# Editing a nanobody against a DUF6884 protein

The starting design is a nanobody modelled with all three CDR loops against its target, a DUF6884 domain-containing protein from Bacillales. Every structure and binding effect here is computed, and none is measured.

Target sequence: MKIALISCTKKKRSYPCAAKEMYESSSLFTKAVAFVEKKGYDDWFILSAKYGLLPKDMVIDPYDVTLNQMKAPEIIAWSEKVFQQLKAIHPTEVDFFAGKKYRHYLIPMLESQGIRCRVPLQGMKIGEQLEFYNKALNEIHS

Starting nanobody, numbered sequentially rather than by an antibody scheme: QVQLVESGGGLVQAEGSLRLSCLVSGDISGVILMGWYRQAPGKQREFVARILSSGKTKYADSVRGRFTISKDNSKKTLYLQMGSLQPEDTAVYYCRLVSWGEYWGQGTQVTVSS

Modelled complex:
């Protein structure tokens, strides 16, 4: 089972909605979702600072917790919780569309269990990622 | 504050069938997956099957093709349909729910006689 993980964003809707809709004001998030849905992953999830591993269709309330406000011990604790949630899914491969704080501690934990992890856009700045998604989505649609 | 109650266990002859149910009560917001585990006497608890909130399933190799996991969201119930049962399937079967926390049922005994 190959899955994709997309990190949440700071910009959130002001009312309860499905998790995939909560972050739709972010162009980076919406393009990542569109790309992931075209690439044929078996499933995808949101990495949420508040909820950990978050199913895309779950209705959630808006929140203002972010990993950017957390220190390393808190990020490690969050990563350990998400790691346990992912183990219960039993994935074989995980692709990250997520910032470094969301993946830095989590990837070694997953790899210790034989789960293959990739960061397809590793090393790209935000503008380069947006350009990548724009090009890839135009090629898929055209 | 989630409670899981299994039912449907019992004594069955080899090659027989059983259907296990797991009724979920309490707040089910945040459910990522549900699953079945089993523990035979003197052995470690082992994975049997799980179903994601999306409906995607996974089975242990030892039960694939014989067991089917399913759920009914309207009844808050998880099912395990077990077919072609063998004596080695004898175990206590546990329902599991994973959300922000982890929850287990009390278990239901399945005994397969030759």

CDR1 lies against a largely hydrophobic patch that includes the target's Leu53, Pro55 and Ile89. CDR2 hydrogen-bonds around the target's Asp42, Asp43, Ile89 and His90, while CDR3 reaches its Tyr51 and Gln85. Each variant is compared with the working design, the best so far.

## Val31Ile and Leu33Arg

In CDR1, Val31 grazes the target's Pro55 and Met58, and Leu33 rests against its Ala88 and Ile89. What happens with isoleucine at 31 and arginine at 33?

Predicted binding is far weaker, and no reliable pose emerges. A charge may suit that nonpolar spot poorly, though either edit could be responsible.

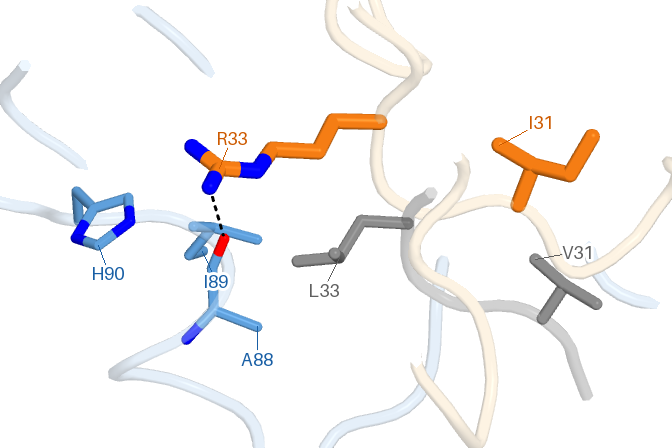
Leu33Arg and Val31Ile near the target's Ala88, Ile89 and His90, with old side chains gray, new ones orange and target residues blue. These views use one predicted model apiece and draw its polar contacts as dashes; the text goes by what most predictions agree on, which may be fewer bonds.

## Trp100Phe

Trp100 in CDR3 leans on the target's Tyr51. How does the smaller ring of phenylalanine fare?

It comes out behind in the prediction. Its placement is uncertain, so contacts offer no explanation.

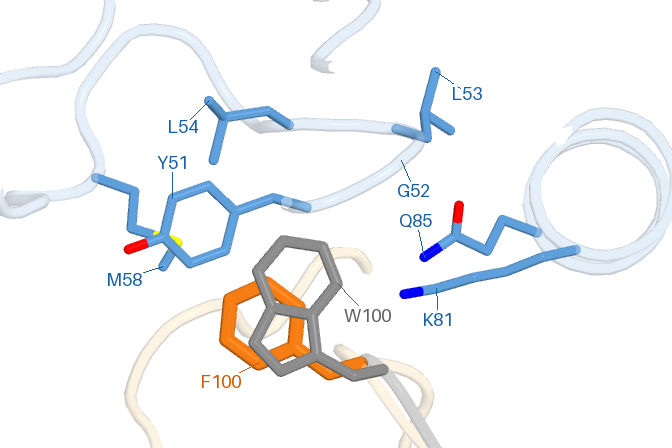
Trp100Phe near the target's Tyr51, Leu54 and Met58.

## Leu33Arg and Ser99Leu

Leu33 covers the target's Ala88 and Ile89, and the backbone of CDR3's Ser99 hydrogen-bonds to its Gln85. What if they become arginine and leucine?

The variant is predicted to bind far worse, without a dependable pose. Arg33 is common to both double variants, which casts suspicion on it without isolating it.

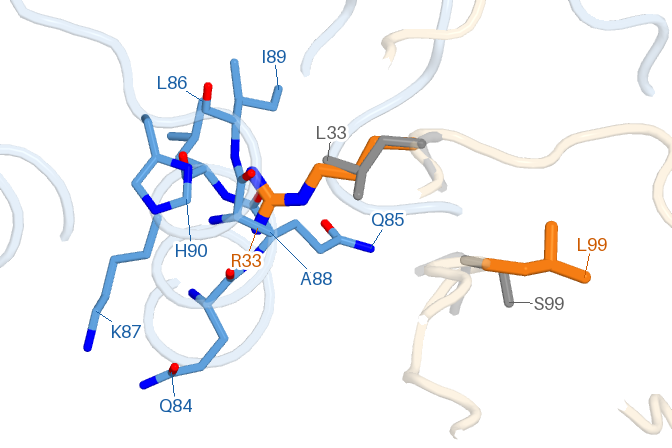
Leu33Arg and Ser99Leu, laid onto the earlier pose, near the target's Gln85, Ala88 and Ile89.

## Ile32His

Ile32 in CDR1 sits among the target's Leu53, Pro55, Gln85 and Ile89. What does a polar ring do there?

Histidine is predicted to improve binding and enters the working design. It keeps the target's Leu53 and Pro55, trades Gln85 and Ile89 for Phe45, and hydrogen-bonds to the Leu53 backbone. A ring that both fills space and pairs with backbone plausibly suits this patch.

The pose also shifts. The binder's Ser53 gains hydrogen bonds to the target's Asp43 and Lys56, while the binder's Arg50 loses its bond to the target's Ile89 backbone.

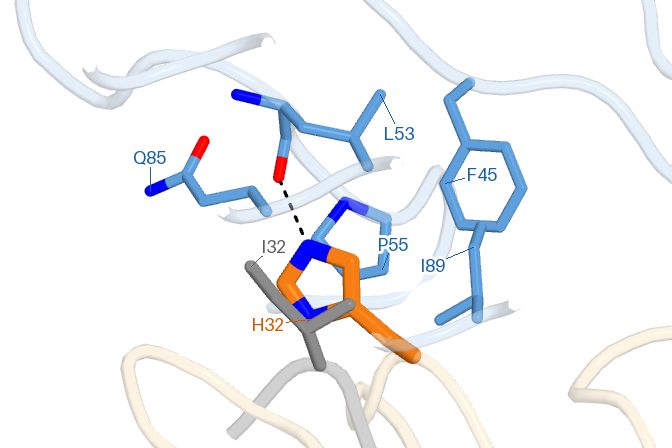
Ile32His among the target's Phe45, Leu53 and Pro55.

## Ser53Gly

The binder's Ser53, in CDR2, now bonds to the target's Asp43 and Lys56. What follows from removing its side chain?

The edit is computed to be strongly unfavorable, leaving the pose unresolved. Glycine lacks the hydroxyl and may also loosen the loop.

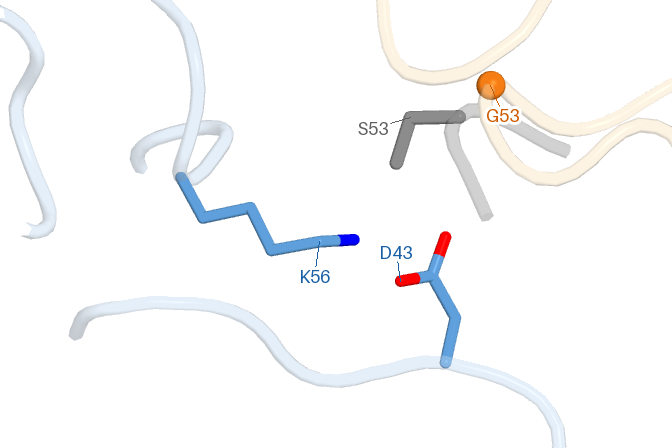
Ser53Gly beside the target's Asp43 and Lys56.

## Leu33Pro and Ser54Asp

Leu33 touches the target's Ile89, and CDR2's Ser54 hydrogen-bonds to the target's Asp42 backbone. How do proline at 33 and aspartate at 54 compare?

They come out far behind in the prediction, with no trustworthy pose. Proline could distort the backbone, or the new acid could repel the target's Asp42 and Asp43.

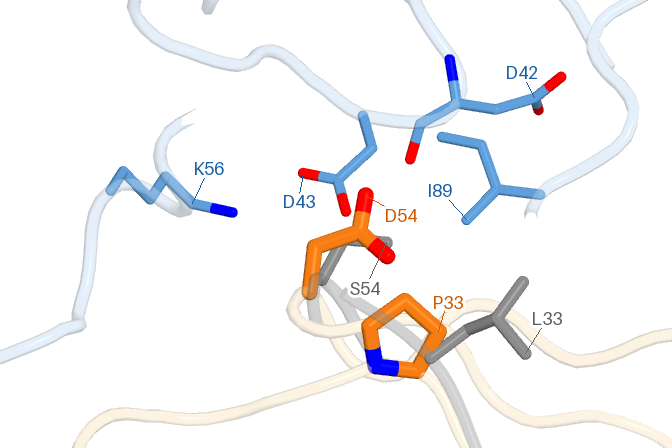
Leu33Pro and Ser54Asp, laid onto the earlier pose, near the target's Asp42, Asp43 and Ile89.

## Leu33Phe

What if Leu33, against the target's Ile89, becomes the larger phenylalanine?

Predicted binding is much weaker, and the binder finds no convincing placement. Since both residues are hydrophobic, the likely difficulty is the ring's rigid bulk.

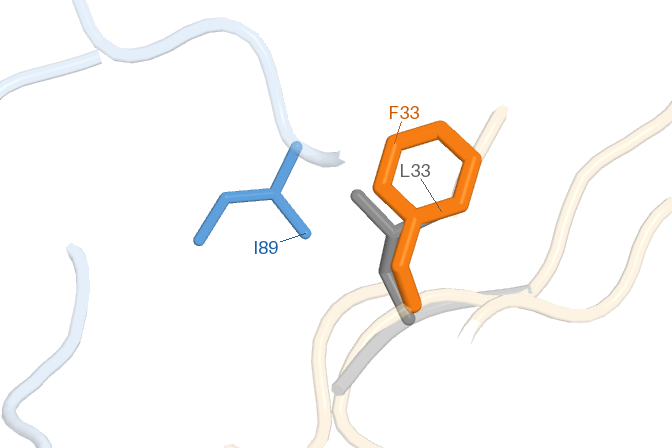
Leu33Phe, laid onto the earlier pose, beside the target's Ile89.

## Leu33Met and Lys58Gln

Leu33 meets the target's Ile89, while CDR2's Lys58 now has no lasting target contact. What do methionine at 33 and glutamine at 58 bring?

The pair comes out far ahead in the prediction, and both edits join the working design. Met33 keeps the Ile89 contact, and Gln58 brushes the target's Met1 and Asp42. The binder's Ser54 gains a backbone hydrogen bond to the target's Asp43, while its Ser53 releases the target's Lys56. Flexible methionine may settle better here, but the credit cannot be divided between the edits.

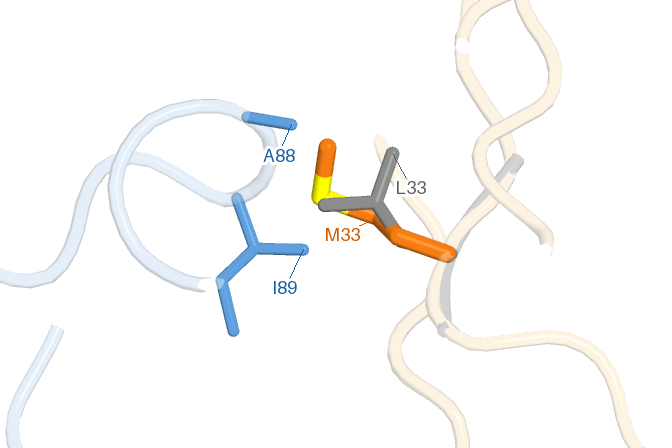
Leu33Met beside the target's Ala88 and Ile89.

## Leu52Val

Leu52 in CDR2 lies against the target's Met1, Asp42 and Asp43. What is the effect of shortening it to valine?

The variant is predicted to bind much worse and yields no credible pose. Valine branches close to the backbone and probably cannot span the same surface.

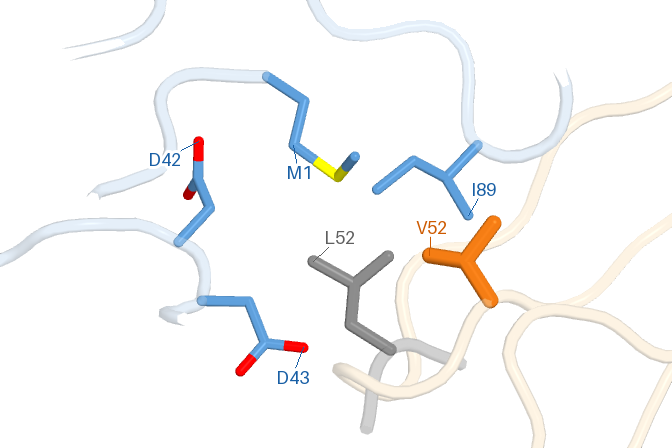
Leu52Val near the target's Met1, Asp42 and Asp43.

## Trp100Phe with His32, Met33 and Gln58

Trp100 now touches the target's Tyr51, Leu53, Leu54, Pro55, Met58 and Gln85. How does phenylalanine fare in this setting?

Predicted binding is stronger, and Phe100 enters the working design. It retains the target's Tyr51, Leu54, Pro55 and Met58. The same edit was computed to be unfavorable earlier, so the intervening changes have presumably placed the loop where a compact ring fits better.

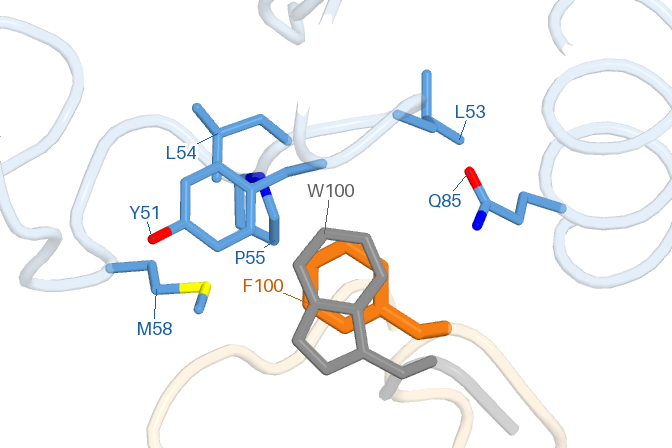
Trp100Phe among the target's Tyr51, Leu54, Pro55 and Met58.

## His32Ile

His32 touches the target's Phe45, Leu53 and Pro55 and bonds to that leucine's backbone. What does a return to isoleucine do now?

It is predicted to impair binding greatly. Ile32 keeps those neighbors and adds the target's Gln85 and Ile89, but cannot make the hydrogen bond. The binder's Val98 and Phe100 also lose the target's Ile89 and Pro55, respectively. Histidine's bond may hold the loops in register, which broader contact alone does not achieve.

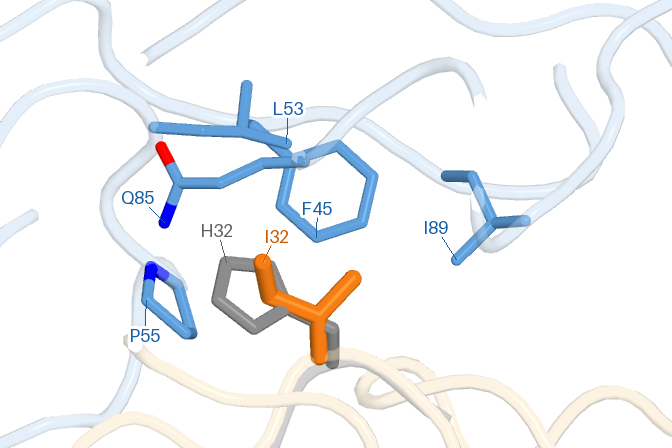
His32Ile among the target's Phe45, Leu53, Pro55, Gln85 and Ile89.

## Phe100Val

Phe100 nestles among the target's Tyr51, Leu54, Pro55 and Met58. How does a small aliphatic side chain compare?

Valine comes out far behind in the prediction. It keeps no consistent hold on the target, probably because it is too short to reach the patch.

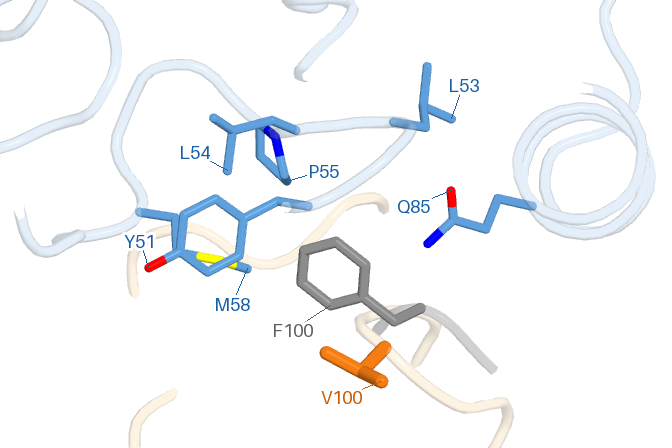
Phe100Val near the target's Tyr51, Leu54, Pro55 and Met58.

## Lys56Leu and Arg96Asn

The binder's Lys56, in CDR2, rests against the target's Asp42, and CDR3's Arg96 hydrogen-bonds to the target's Ala88 backbone. What happens when leucine and asparagine replace these charges?

Predicted binding is about the same, and the working design stands. Leu56 still touches Asp42, Asn96 loses contact, and the binder's Ser53 regains its bond to the target's Lys56. Neither charge seems essential, though the effects could cancel.

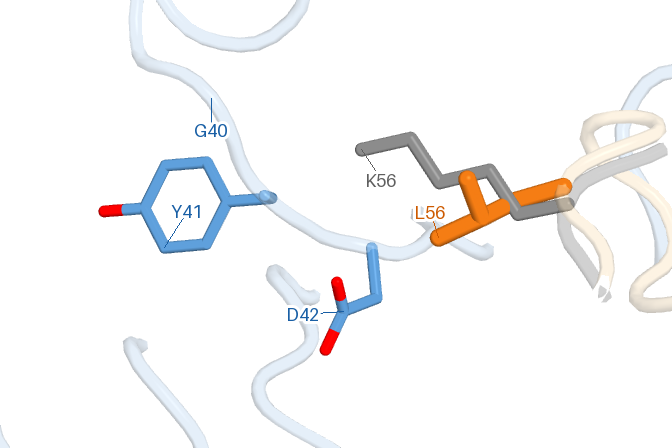
Lys56Leu near the target's Gly40, Tyr41 and Asp42.

## Ser29Gln

Ser29 in CDR1 only skims the target's Met58. What does the longer glutamine change?

The variant comes out roughly level in the prediction and is not kept. Gln29 makes fuller contact with Met58, but this peripheral touch apparently adds little.

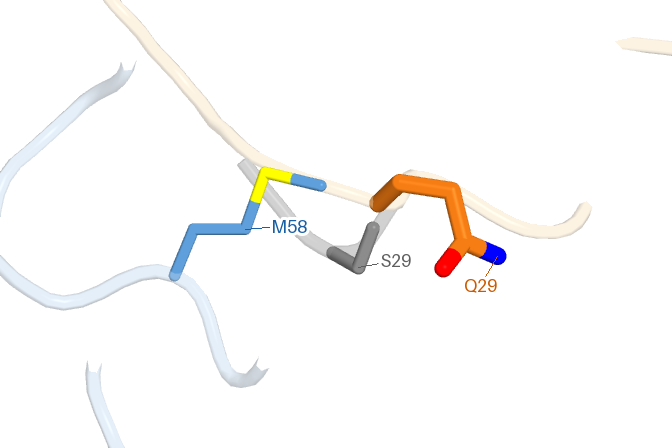
Ser29Gln beside the target's Met58.

## Gly30Pro and Val98Ser

Gly30 in CDR1 lightly brushes the target's Pro55 and Met58, while Val98 in CDR3 covers its Ala88 and Ile89. What follows from proline at 30 and serine at 98?

Together they are computed to be highly unfavorable. Pro30 meets the target's Met58, and Ser98 hydrogen-bonds to its Ala88 backbone and His90. However, the pose shifts, and His32 loses the target's Phe45 and Leu53, backbone bond included. That loss probably outweighs the new bonds, whichever edit causes it.

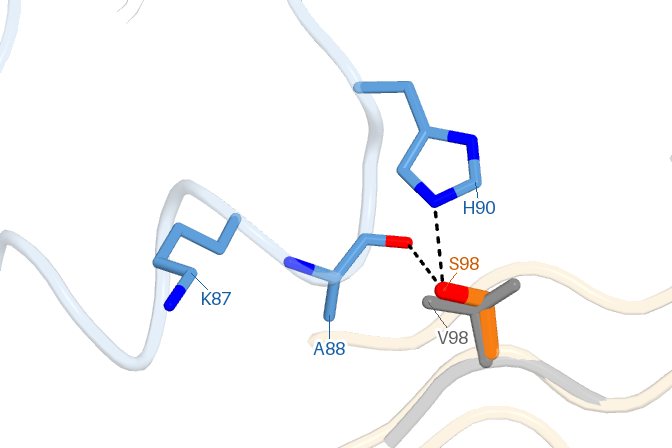
Val98Ser near the target's Lys87, Ala88 and His90, with the old binder laid onto the new pose.

## Val31Tyr

Val31 just reaches the target's Pro55. What does a large aromatic side chain do here?

The variant is predicted to bind far worse. Tyr31 touches Pro55 just as lightly, and the contacts do not explain the drop.

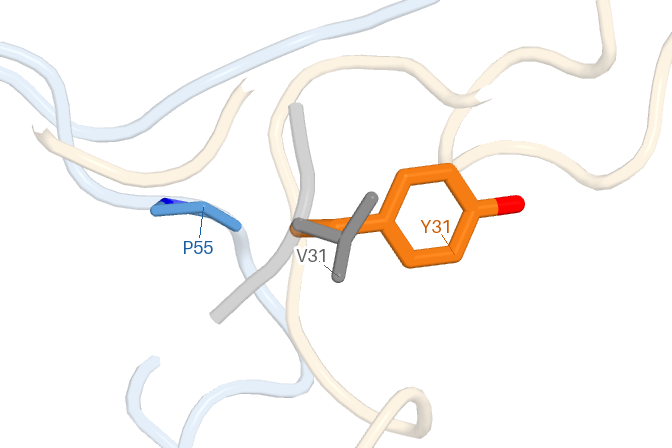
Val31Tyr beside the target's Pro55.

## Arg96Lys

Arg96 hydrogen-bonds to the target's Ala88 backbone. How does lysine, with the same charge, compare?

Predicted binding is essentially unchanged, so Arg96 stays. Lys96 preserves the bond and adds another to the target's His90, suggesting that extra bonds here count for little.

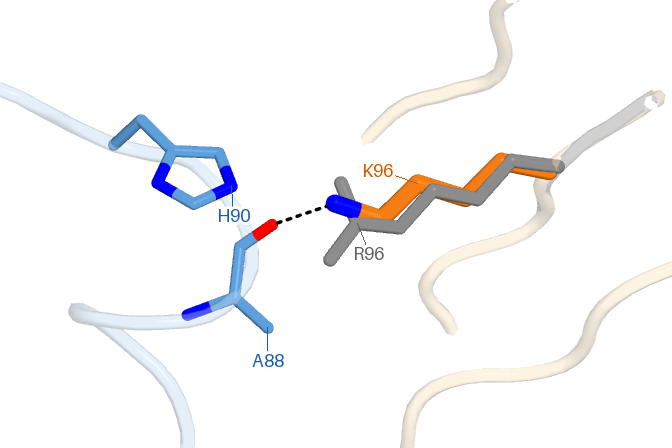
Arg96Lys near the target's Ala88 and His90.

## What this target wants from a binder

The best design carries Ile32His, Leu33Met, Lys58Gln and Trp100Phe. It has a confidently modelled interface and is predicted to bind far better than the start.

Final sequence: QVQLVESGGGLVQAEGSLRLSCLVSGDISGVHMMGWYRQAPGKQREFVARILSSGKTQYADSVRGRFTISKDNSKKTLYLQMGSLQPEDTAVYYCRLVSFGEYWGQGTQVTVSS

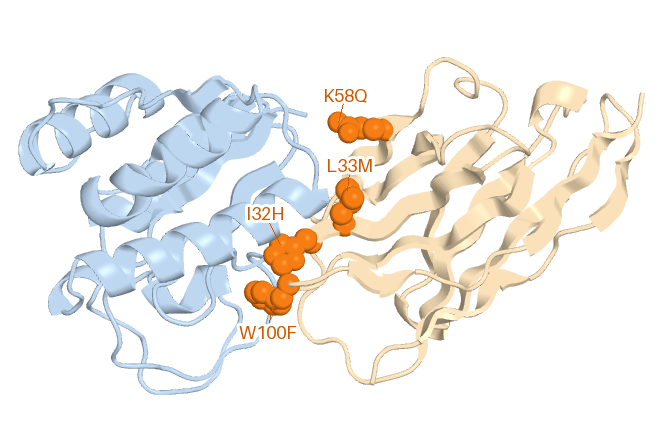
The final complex, with the target pale blue, the binder pale orange and the changed side chains as orange spheres.

The predictions favor histidine at binder position 32, lying against the target's Phe45 and Pro55 and hydrogen-bonding to its Leu53 backbone. With the other retained edits present, they favor phenylalanine at 100 against the target's Tyr51, Leu54, Pro55 and Met58. Flexible, nonpolar Met33, favored together with Gln58, joins Val98 over the target's Ile89.

In CDR2, the predictions favor leucine's reach at 52 and a small hydrogen-bonding serine at 53, with Ser54 also engaging the target's Asp42 and Asp43. Binder positions 29, 56 and 96 appear tolerant of the edits tried.

They disfavor bulky rings at 31 and 33, shorter side chains at 52 and 53, valine at 100, and changes that cost His32 its backbone bond. Arg33, Pro33, Asp54, Pro30 and Ser98 are suspect, though each is tested only in combination.